# Interface edits in an antibody Fv against an aminotransferase domain protein

The target is an aminotransferase class I/class II large domain-containing protein from Gammaproteobacteria.

Target sequence: MIRQFRQGAEQIGLQLMDSFTPIQPILVGDSARAVRLSQMLRERGVMVSAIRPPTVPAGSARLRVTLSAAHSEAQVQLLLSALADCFSELQAEPSHA

Starting Fv, with heavy (HC) and light (LC) chains each numbered sequentially: VH: EVQLQQSGPELVQPGASVKISCKTSGYNFNLQYMHWVKQSHGKSLEWIGGIYIRKGKTSYKQSFKDKATLTVDKSSSTAYMELNSLTSEDSAVYYCATNNGKYWGQGTLVTVSA VL: DILLTQSPAILSVSPGERVSFSCRASQSVSNYFHWFQQRINGSPRLLIEYATSLASGIPSRFSGSGSGTDFTLTINSVESEDIADYYCQQFNYDSSTFGSGTKLEIK

The predicted pose of the binder on its target:
């Protein structure tokens, strides 16, 4: 599942950080955007954490996606669709809203 | 491999409309955000807008909101941009681009004759 | 809209020299910032994504630095194939703008 997720996320233009574990960080950069994305994903039933300063350096806020051995190929595709939906919706919103 | 193939050059009259196509291959088209960019001769690149293909949701630079219309045909993996009410200021090369600018079409020259 | 000011308009250097391109944003764009190369008659080519990350397939002589408002693209040893126009772009999610470009010439 990790390879499928990483390939799909890269194909939709997400900036992945290096990871070969079930924990897959997606770089967002801006803390407010990371929090907003986490909220939008939660509204779609996708539970990811926004990791931001002081836990990580300023400007390097990220989403933490945790994959599970129980995830099917279809569930990974739904996860990728939710990510694409949320990132595209944030693309259309003001950065300070 | 990812490829974006745009429709060919257009020579059009002032006041007309033109519809440029951007066909994609080797890529998960539905999850893409397709950007459109204008480049007038000898000038910089100018972002027109974009469309999230899966939902059809569009975003436009304010100056292009009444000029450009972005659409998609998912069955043919093709994105479209229609430019209306053409003037000489619309003469330019127009590009489609996806994956944050990693993949670009070859450009479509639009010439609006006087 | 966020204004991107590129300077200088033209850089003329000898092969093998180090060259730097400057781009300044009118307000902070964090790291939502790319550099592109465009050769004559070509489409733009992504060089540096997210201010500092070298794009896939781009030679290591290219590097990017900066954050917020001041950004720099550097070629540490210019080659003849680097003759092109170079553009900065910001894409802070509610809009996108490009700089006016810097033309690189080889003496």
């Amino acid at each position: 599942m990790i390879r499928q997720f990483r390939q799909g996320a890269e194909q939709i233009g997400l900036q992945l950080m290096d990871s070969f574990t079930p924990i897959q960080p997606i770089l967002v950069g801006d803390s407010a955007r990371a929090v907003r994305l986490s909220q939008m994903l939660r509204e779609r039933g996708v539970m990811v954490s926004a990791i931001r300063p002081p836990t990580v350096p300023a400007g390097s806020a990220r989403l933490r996606v945790t994959l599970s051995a129980a995830h099917s190929e279809a569930q990974v595709q739904l996860l990728l669709s939710a990510l694409a939906d949320c990132f595209s919706e944030l693309q259309a919103e003001p950065s300070h809203a | 491999e990812v490829q974006l193939q745009q429709s060919g050059p257009e020579l059009v009259q002032p006041g007309a409309s033109v519809k440029i196509s951007c066909k994609t291959s080797g890529y998960n088209f539905n999850l893409q955000y397709m950007h459109w960019v204008k480049q007038s001769h000898g000038k910089s690149l100018e972002w027109i807008g974009g469309i999230y293909i899966r939902k059809g949701k569009t975003s436009y630079k304010q100056s292009f909101k009444d000029k450009a219309t972005l659409t998609v045909d998912k069955s043919s993996s093709t994105a479209y941009m229609e430019l209306n009410s053409l003037t000489s200021e619309d003469s330019a090369v127009y590009y489609c681009a996806t994956n944050n600018g990693k993949y670009w079409g070859q450009g479509t020259l639009v010439t609006v004759s006087a | 809209d966020i204004l991107l000011t590129q300077s200088p308009a033209i850089l003329s250097v000898s092969p093998g020299e180090r060259v730097s391109f400057s781009c300044r944003a009118s307000q902070s764009v964090s790291n939502y910032f790319h550099w592109f190369q465009q050769r004559i008659n070509g489409s733009p080519r992504l060089l540096i994504e997210y201010a500092t990350s070298l794009a896939s397939g781009i030679p290591s002589r290219f590097s990017g630095s900066g954050s917020g408002t001041d950004f720099t693209l550097t070629i540490n040893s210019v080659e003849s194939e680097d003759i092109a126009d170079y553009y900065c772009q910001q894409f802070n999610y509610d809009s996108s703008t490009f700089g006016s470009g810097t033309k690189l010439e080889i003496k």

All structures and binding effects described here come from computation rather than measurement.

## Contacts with target Q11 to Q15 and D85

With HC R54F+N100R, the binder is expected to bind less tightly than the starting design, which remains the baseline. In that design, HC R54 in CDR-H2 forms a salt bridge with target D85, and HC N100 in CDR-H3 hydrogen-bonds to the backbone of target G13. The candidate has no reliable bound structure. Phenylalanine cannot form the salt bridge, and arginine may be too long for the backbone contact, but either edit could be responsible.

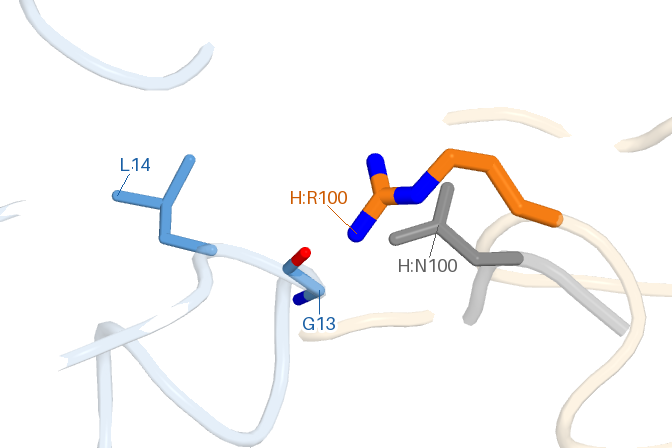
HC N100R is shown near target G13 and L14, with the candidate overlaid on the earlier pose, the old side chain gray, the new one orange and target residues blue. Throughout, dashed lines are the polar contacts of just the one model drawn; the description keeps to bonds found in a majority of the models.

According to the structural model, LC Y50I decreases binding to the target, and the baseline stands. This CDR-L2 tyrosine rests against target Q15. The candidate's placement is uncertain, but isoleucine, which has no polar group, is plausibly a poorer neighbor for glutamine.

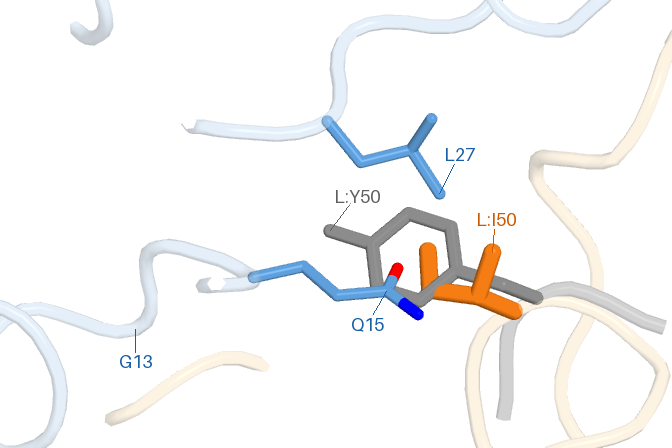
LC Y50I is shown with target G13, Q15 and L27.

Introducing HC Y27N produces essentially no shift in predicted binding, and the edit is not retained. The CDR-H1 tyrosine lies against target Q11 and hydrogen-bonds to its backbone, whereas asparagine only grazes it. Elsewhere, HC Y33 loses its packing against target S88 and Q91, and LC S53 gains a hydrogen bond to target Q15. The ring at HC 27 appears dispensable.

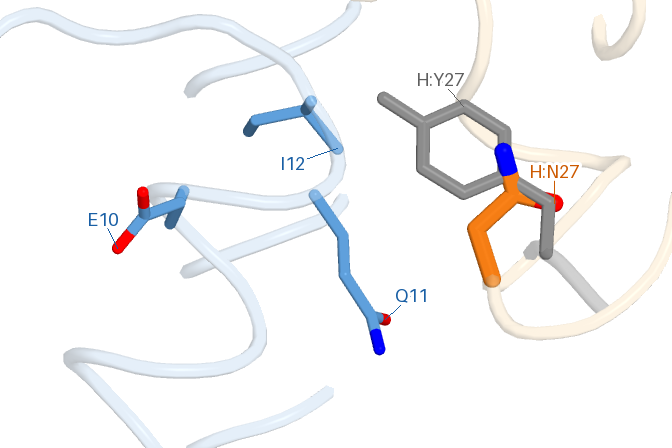
HC Y27N is shown with target E10, Q11 and I12.

## CDR-H1, CDR-L1 and neighboring loops

The computed effect of HC L31Y + LC Y32E+N92D is to lower affinity, so the baseline is unchanged. HC L31 nestles among the helical target residues I12, S81 and A84. LC Y32 lies against target V28 and R33 and hydrogen-bonds to the V28 backbone, while LC N92 in CDR-L3 skims R33. Acidic side chains might seem suited to that arginine, yet no dependable complex emerges. Crowding at HC 31 or loss of the LC 32 ring may outweigh any attraction.

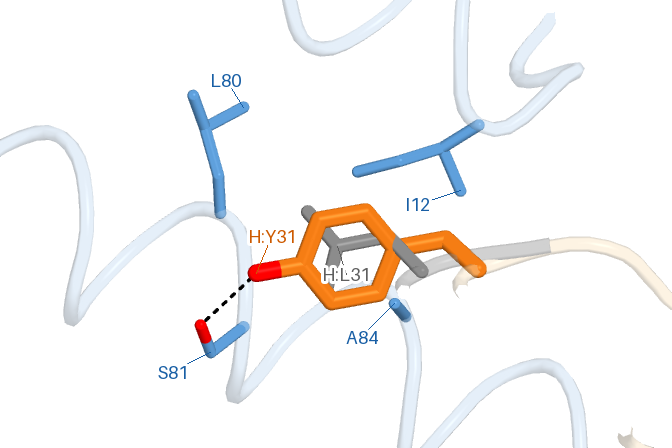
HC L31Y is shown with target I12, L80, S81 and A84.

On the modelled evidence, HC Q32R + LC Y32K is a loss for binding and is set aside. In the baseline, HC Q32 and LC Y32 hydrogen-bond to the target backbone at Q11 and V28, respectively. The new contacts cannot be assigned reliably. Both bonds may be disturbed, and lysine would bring a positive charge near target R33.

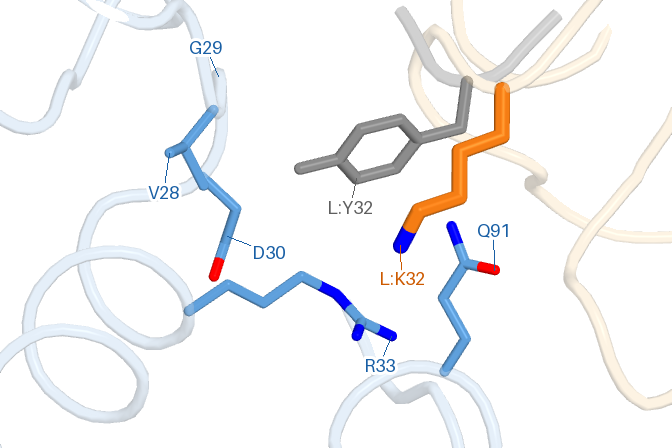
LC Y32K is shown with target V28, G29, D30, R33 and Q91.

With HC L31G, the binder is expected to bind less tightly, and leucine stays. Although the candidate's pose is unresolved, glycine has no side chain to fill the space among target I12, S81 and A84, and it may also loosen the loop. This single edit suggests that the leucine matters.

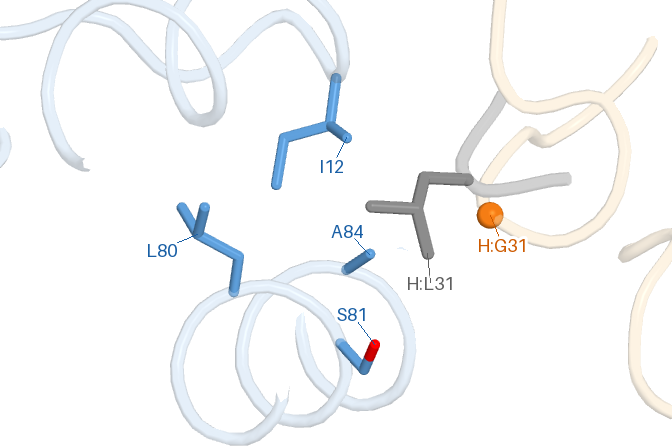
HC L31G is shown with target I12, L80, S81 and A84.

According to the structural model, HC L31M + LC N92T decreases binding, and neither edit is kept. Methionine is hydrophobic, but its flexible, unbranched chain may fit against target I12 and A84 less well than leucine. Threonine could also alter the marginal contact of LC 92 with target R33. Without a trustworthy pose or separate edits, the cause remains open.

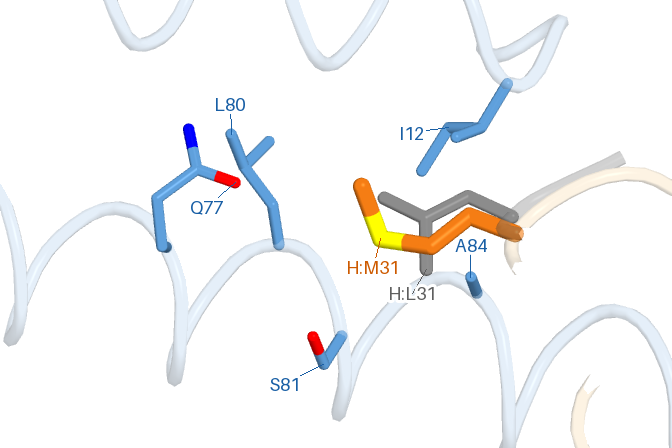
HC L31M is shown with target I12, Q77, L80, S81 and A84.

Introducing LC N31I yields a large improvement in predicted binding, and this candidate becomes the baseline. The CDR-L1 asparagine hardly reaches target L27, whereas isoleucine settles along the target strand at L27, V28 and G29. A branched hydrocarbon probably suits this nonpolar surface better than an amide does. LC S53 also gains a hydrogen bond to target Q15, and HC Y33 loses its packing against target S88. Both shifts accompany the neutral HC Y27N as well, so the strand contact is the likelier explanation.

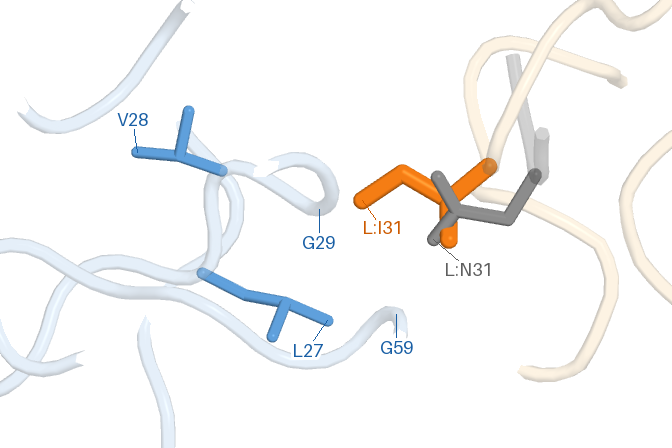
LC N31I is shown with target L27, V28, G29 and G59.

The computed effect of HC K55R + LC I31Y is to lower affinity sharply, leaving the baseline in place. HC K55 makes only a glancing contact with target D85, and arginine preserves its charge. Tyrosine may be too bulky for the place LC I31 occupies on the target strand, but the candidate cannot be positioned with confidence, and the arginine may share the blame.

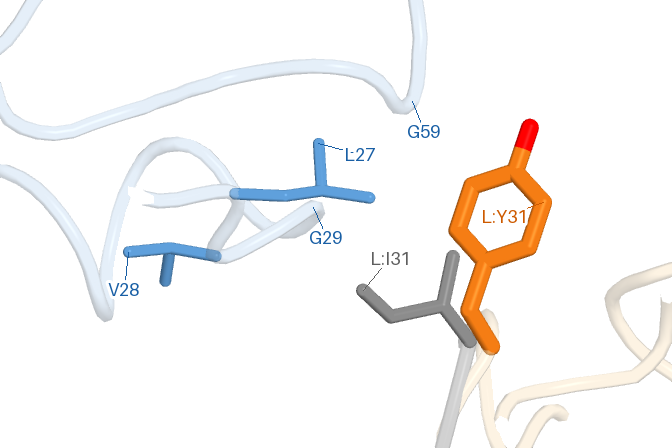
LC I31Y is shown with target L27, V28, G29 and G59.

## CDR-H2 and the CDR3 loops

As modelled, HC Y52F+K55R is a major loss for binding and is not adopted. HC Y52 lies along a target helix at A84, D85 and S88, hydrogen-bonding to both the side chain and backbone of D85. Phenylalanine keeps the ring but lacks the hydroxyl, which suggests that those bonds are important. However, no reliable structure confirms this, and HC K55R appears in both this steep decline and the preceding one.

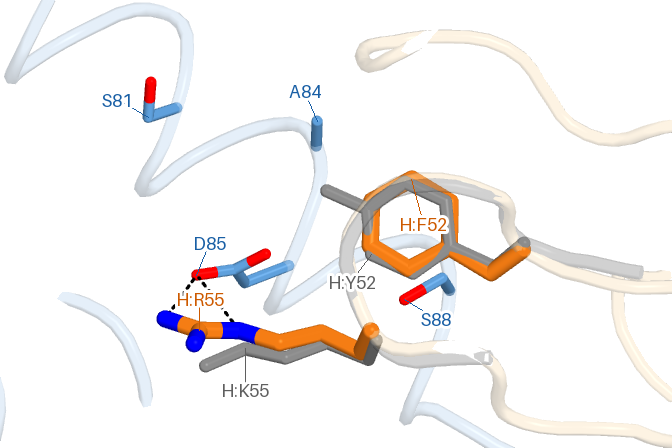
HC Y52F+K55R is shown with target S81, A84, D85 and S88.

With HC N99I + LC S95Q, the binder is expected to bind more tightly, and both edits enter the baseline. In CDR-H3, HC 99 trades a hydrogen bond to the backbone of target E10 for packing against target Q11. In CDR-L3, LC 95 goes from brushing target Q91 to having no persistent contact, while the backbone of LC F91 gains a hydrogen bond to that glutamine. The benefit could come from the isoleucine's packing, an adjustment of CDR-L3, or both.

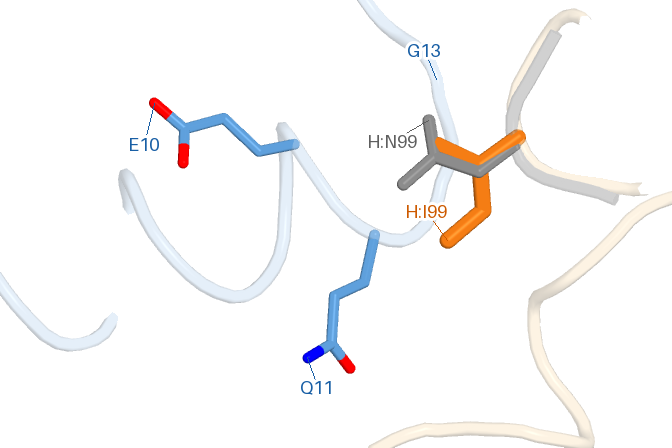
HC N99I is shown with target E10, Q11 and G13.

## The target helices and the light-chain face

Introducing HC L31E brings a steep decline in predicted binding, so the baseline keeps leucine, which here contacts target I12, L80, S81 and A84. Glutamate hydrogen-bonds to target S81 and still rests against S81 and A84, but no longer against I12 or L80. HC Q32 gains a bond to the backbone of target I12, while packing is lost between HC Y52 and target A84 and between LC F91 and target Q91. The added hydrogen bonds apparently cannot repay the lost packing and the cost of placing a charge in a largely nonpolar site.

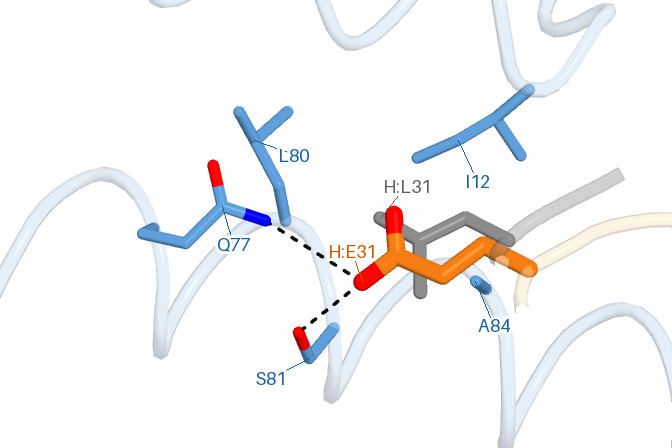
HC L31E is shown with target I12, Q77, L80, S81 and A84.

By prediction, LC S30N is essentially neutral for binding, and it is not carried forward. The CDR-L1 serine lightly touches target V28, G29, D30 and R33, and asparagine grazes only G29 and D30. LC Y32 gains packing against target D30 and a hydrogen bond to its backbone, while LC F91 loses packing against target Q91. These changes may roughly cancel.

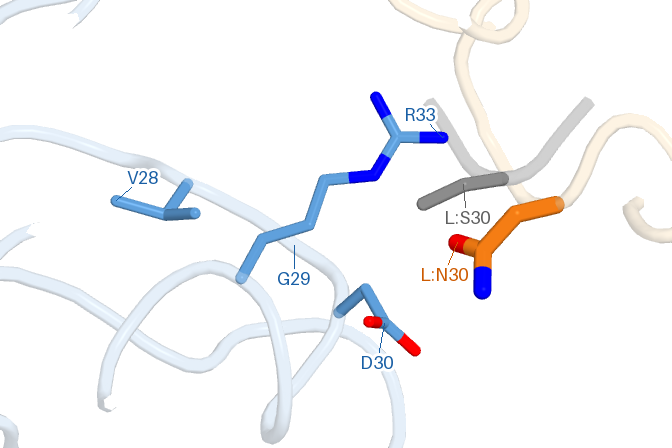
LC S30N is shown with target V28, G29, D30 and R33.

The computed effect of LC I31D+Y93V+D94S is to lower affinity greatly, and the baseline holds. LC I31 covers the target strand, LC Y93 lies against target R33 and S95, and LC D94 meets target A92. Both CDR-L3 residues also hydrogen-bond through their backbones to target Q91. The candidate has no well-defined binding mode. Aspartate would put a charge on the nonpolar strand and valine lacks tyrosine's reach, but the edits' contributions cannot be separated.

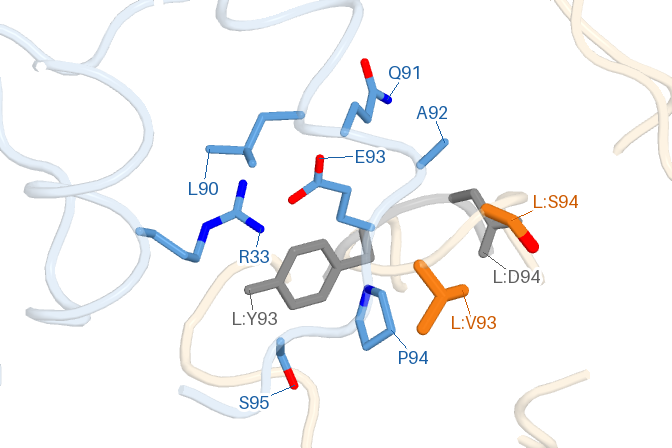
LC Y93V+D94S is shown with target R33 and L90 through S95.

On the modelled evidence, HC Y27K+Y33T + LC Y50T is a gain for binding and becomes the baseline. HC 27 only skims target Q11 before and after, and HC 33 goes from no persistent contact to a slight one with target S88. At LC 50, threonine gives up tyrosine's hydrogen bond to the backbone of target G13, but keeps the packing against target Q15 and hydrogen-bonds to it, which the earlier isoleucine side chain could not do.

Nearby, LC S30 gains a hydrogen bond to target D30, and LC Y32 packs against that aspartate and bonds to its backbone. The contacts lost are LC I31 with target L27, LC S53 with target Q15, and the packing of LC F91 against target Q91. A better polar fit around target Q15 and D30 may explain the gain, although no single edit can be credited.

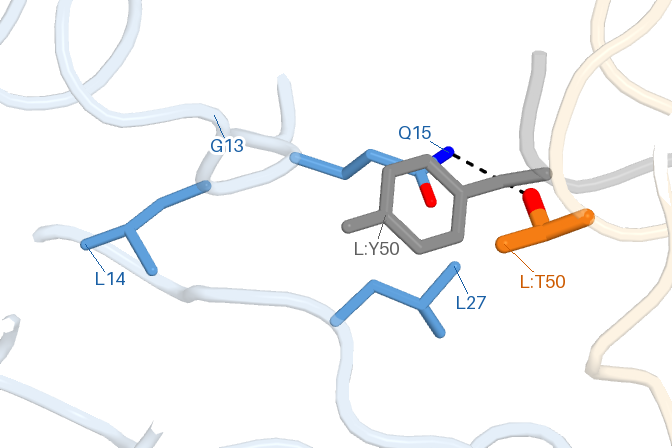
LC Y50T is shown with target G13, L14, Q15 and L27.

## The whole interface

The best design is HC Y27K+Y33T+N99I + LC N31I+Y50T+S95Q. It is predicted to bind far better than the starting Fv, and its interface is modelled with confidence.

Final sequence: VH: EVQLQQSGPELVQPGASVKISCKTSGKNFNLQTMHWVKQSHGKSLEWIGGIYIRKGKTSYKQSFKDKATLTVDKSSSTAYMELNSLTSEDSAVYYCATINGKYWGQGTLVTVSA VL: DILLTQSPAILSVSPGERVSFSCRASQSVSIYFHWFQQRINGSPRLLIETATSLASGIPSRFSGSGSGTDFTLTINSVESEDIADYYCQQFNYDQSTFGSGTKLEIK

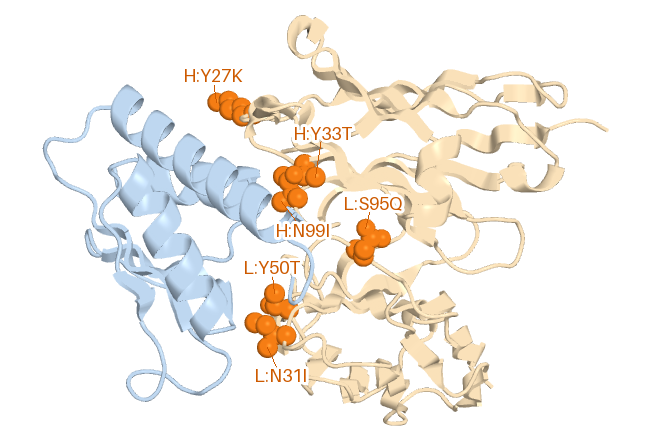
The final complex is shown with the target pale blue, the binder pale orange and the side chains that differ from the start as orange spheres.

The predictions favor branched, nonpolar side chains at two sites: leucine at HC 31, among target I12, L80, S81 and A84, and isoleucine at LC 31, against the target strand, where its final packing is on G29. These have the clearest support from single edits. Isoleucine at HC 99 beside target Q11 and threonine at LC 50 beside target Q15 are favored only as parts of combinations.

Around these sites, the predictions favor keeping HC Y52 and R54 as hydrogen-bonding and charged partners for target D85, and the amides of HC Q32 and N100 for the target backbone at Q11 and G13. They also favor the rings of LC Y32 and Y93 against target R33, with the CDR-L3 backbone bonded to target Q91. These preferences rest on modelled contacts and combined edits. Tyrosine appears unnecessary at HC 27 and HC 33.

The predictions disfavor glycine or glutamate at HC 31 and isoleucine at LC 50. With less certainty, they argue against bulky rings at HC 31 or LC 31, charged replacements at LC 31 or LC 32, and removal of the HC Y52 hydroxyl.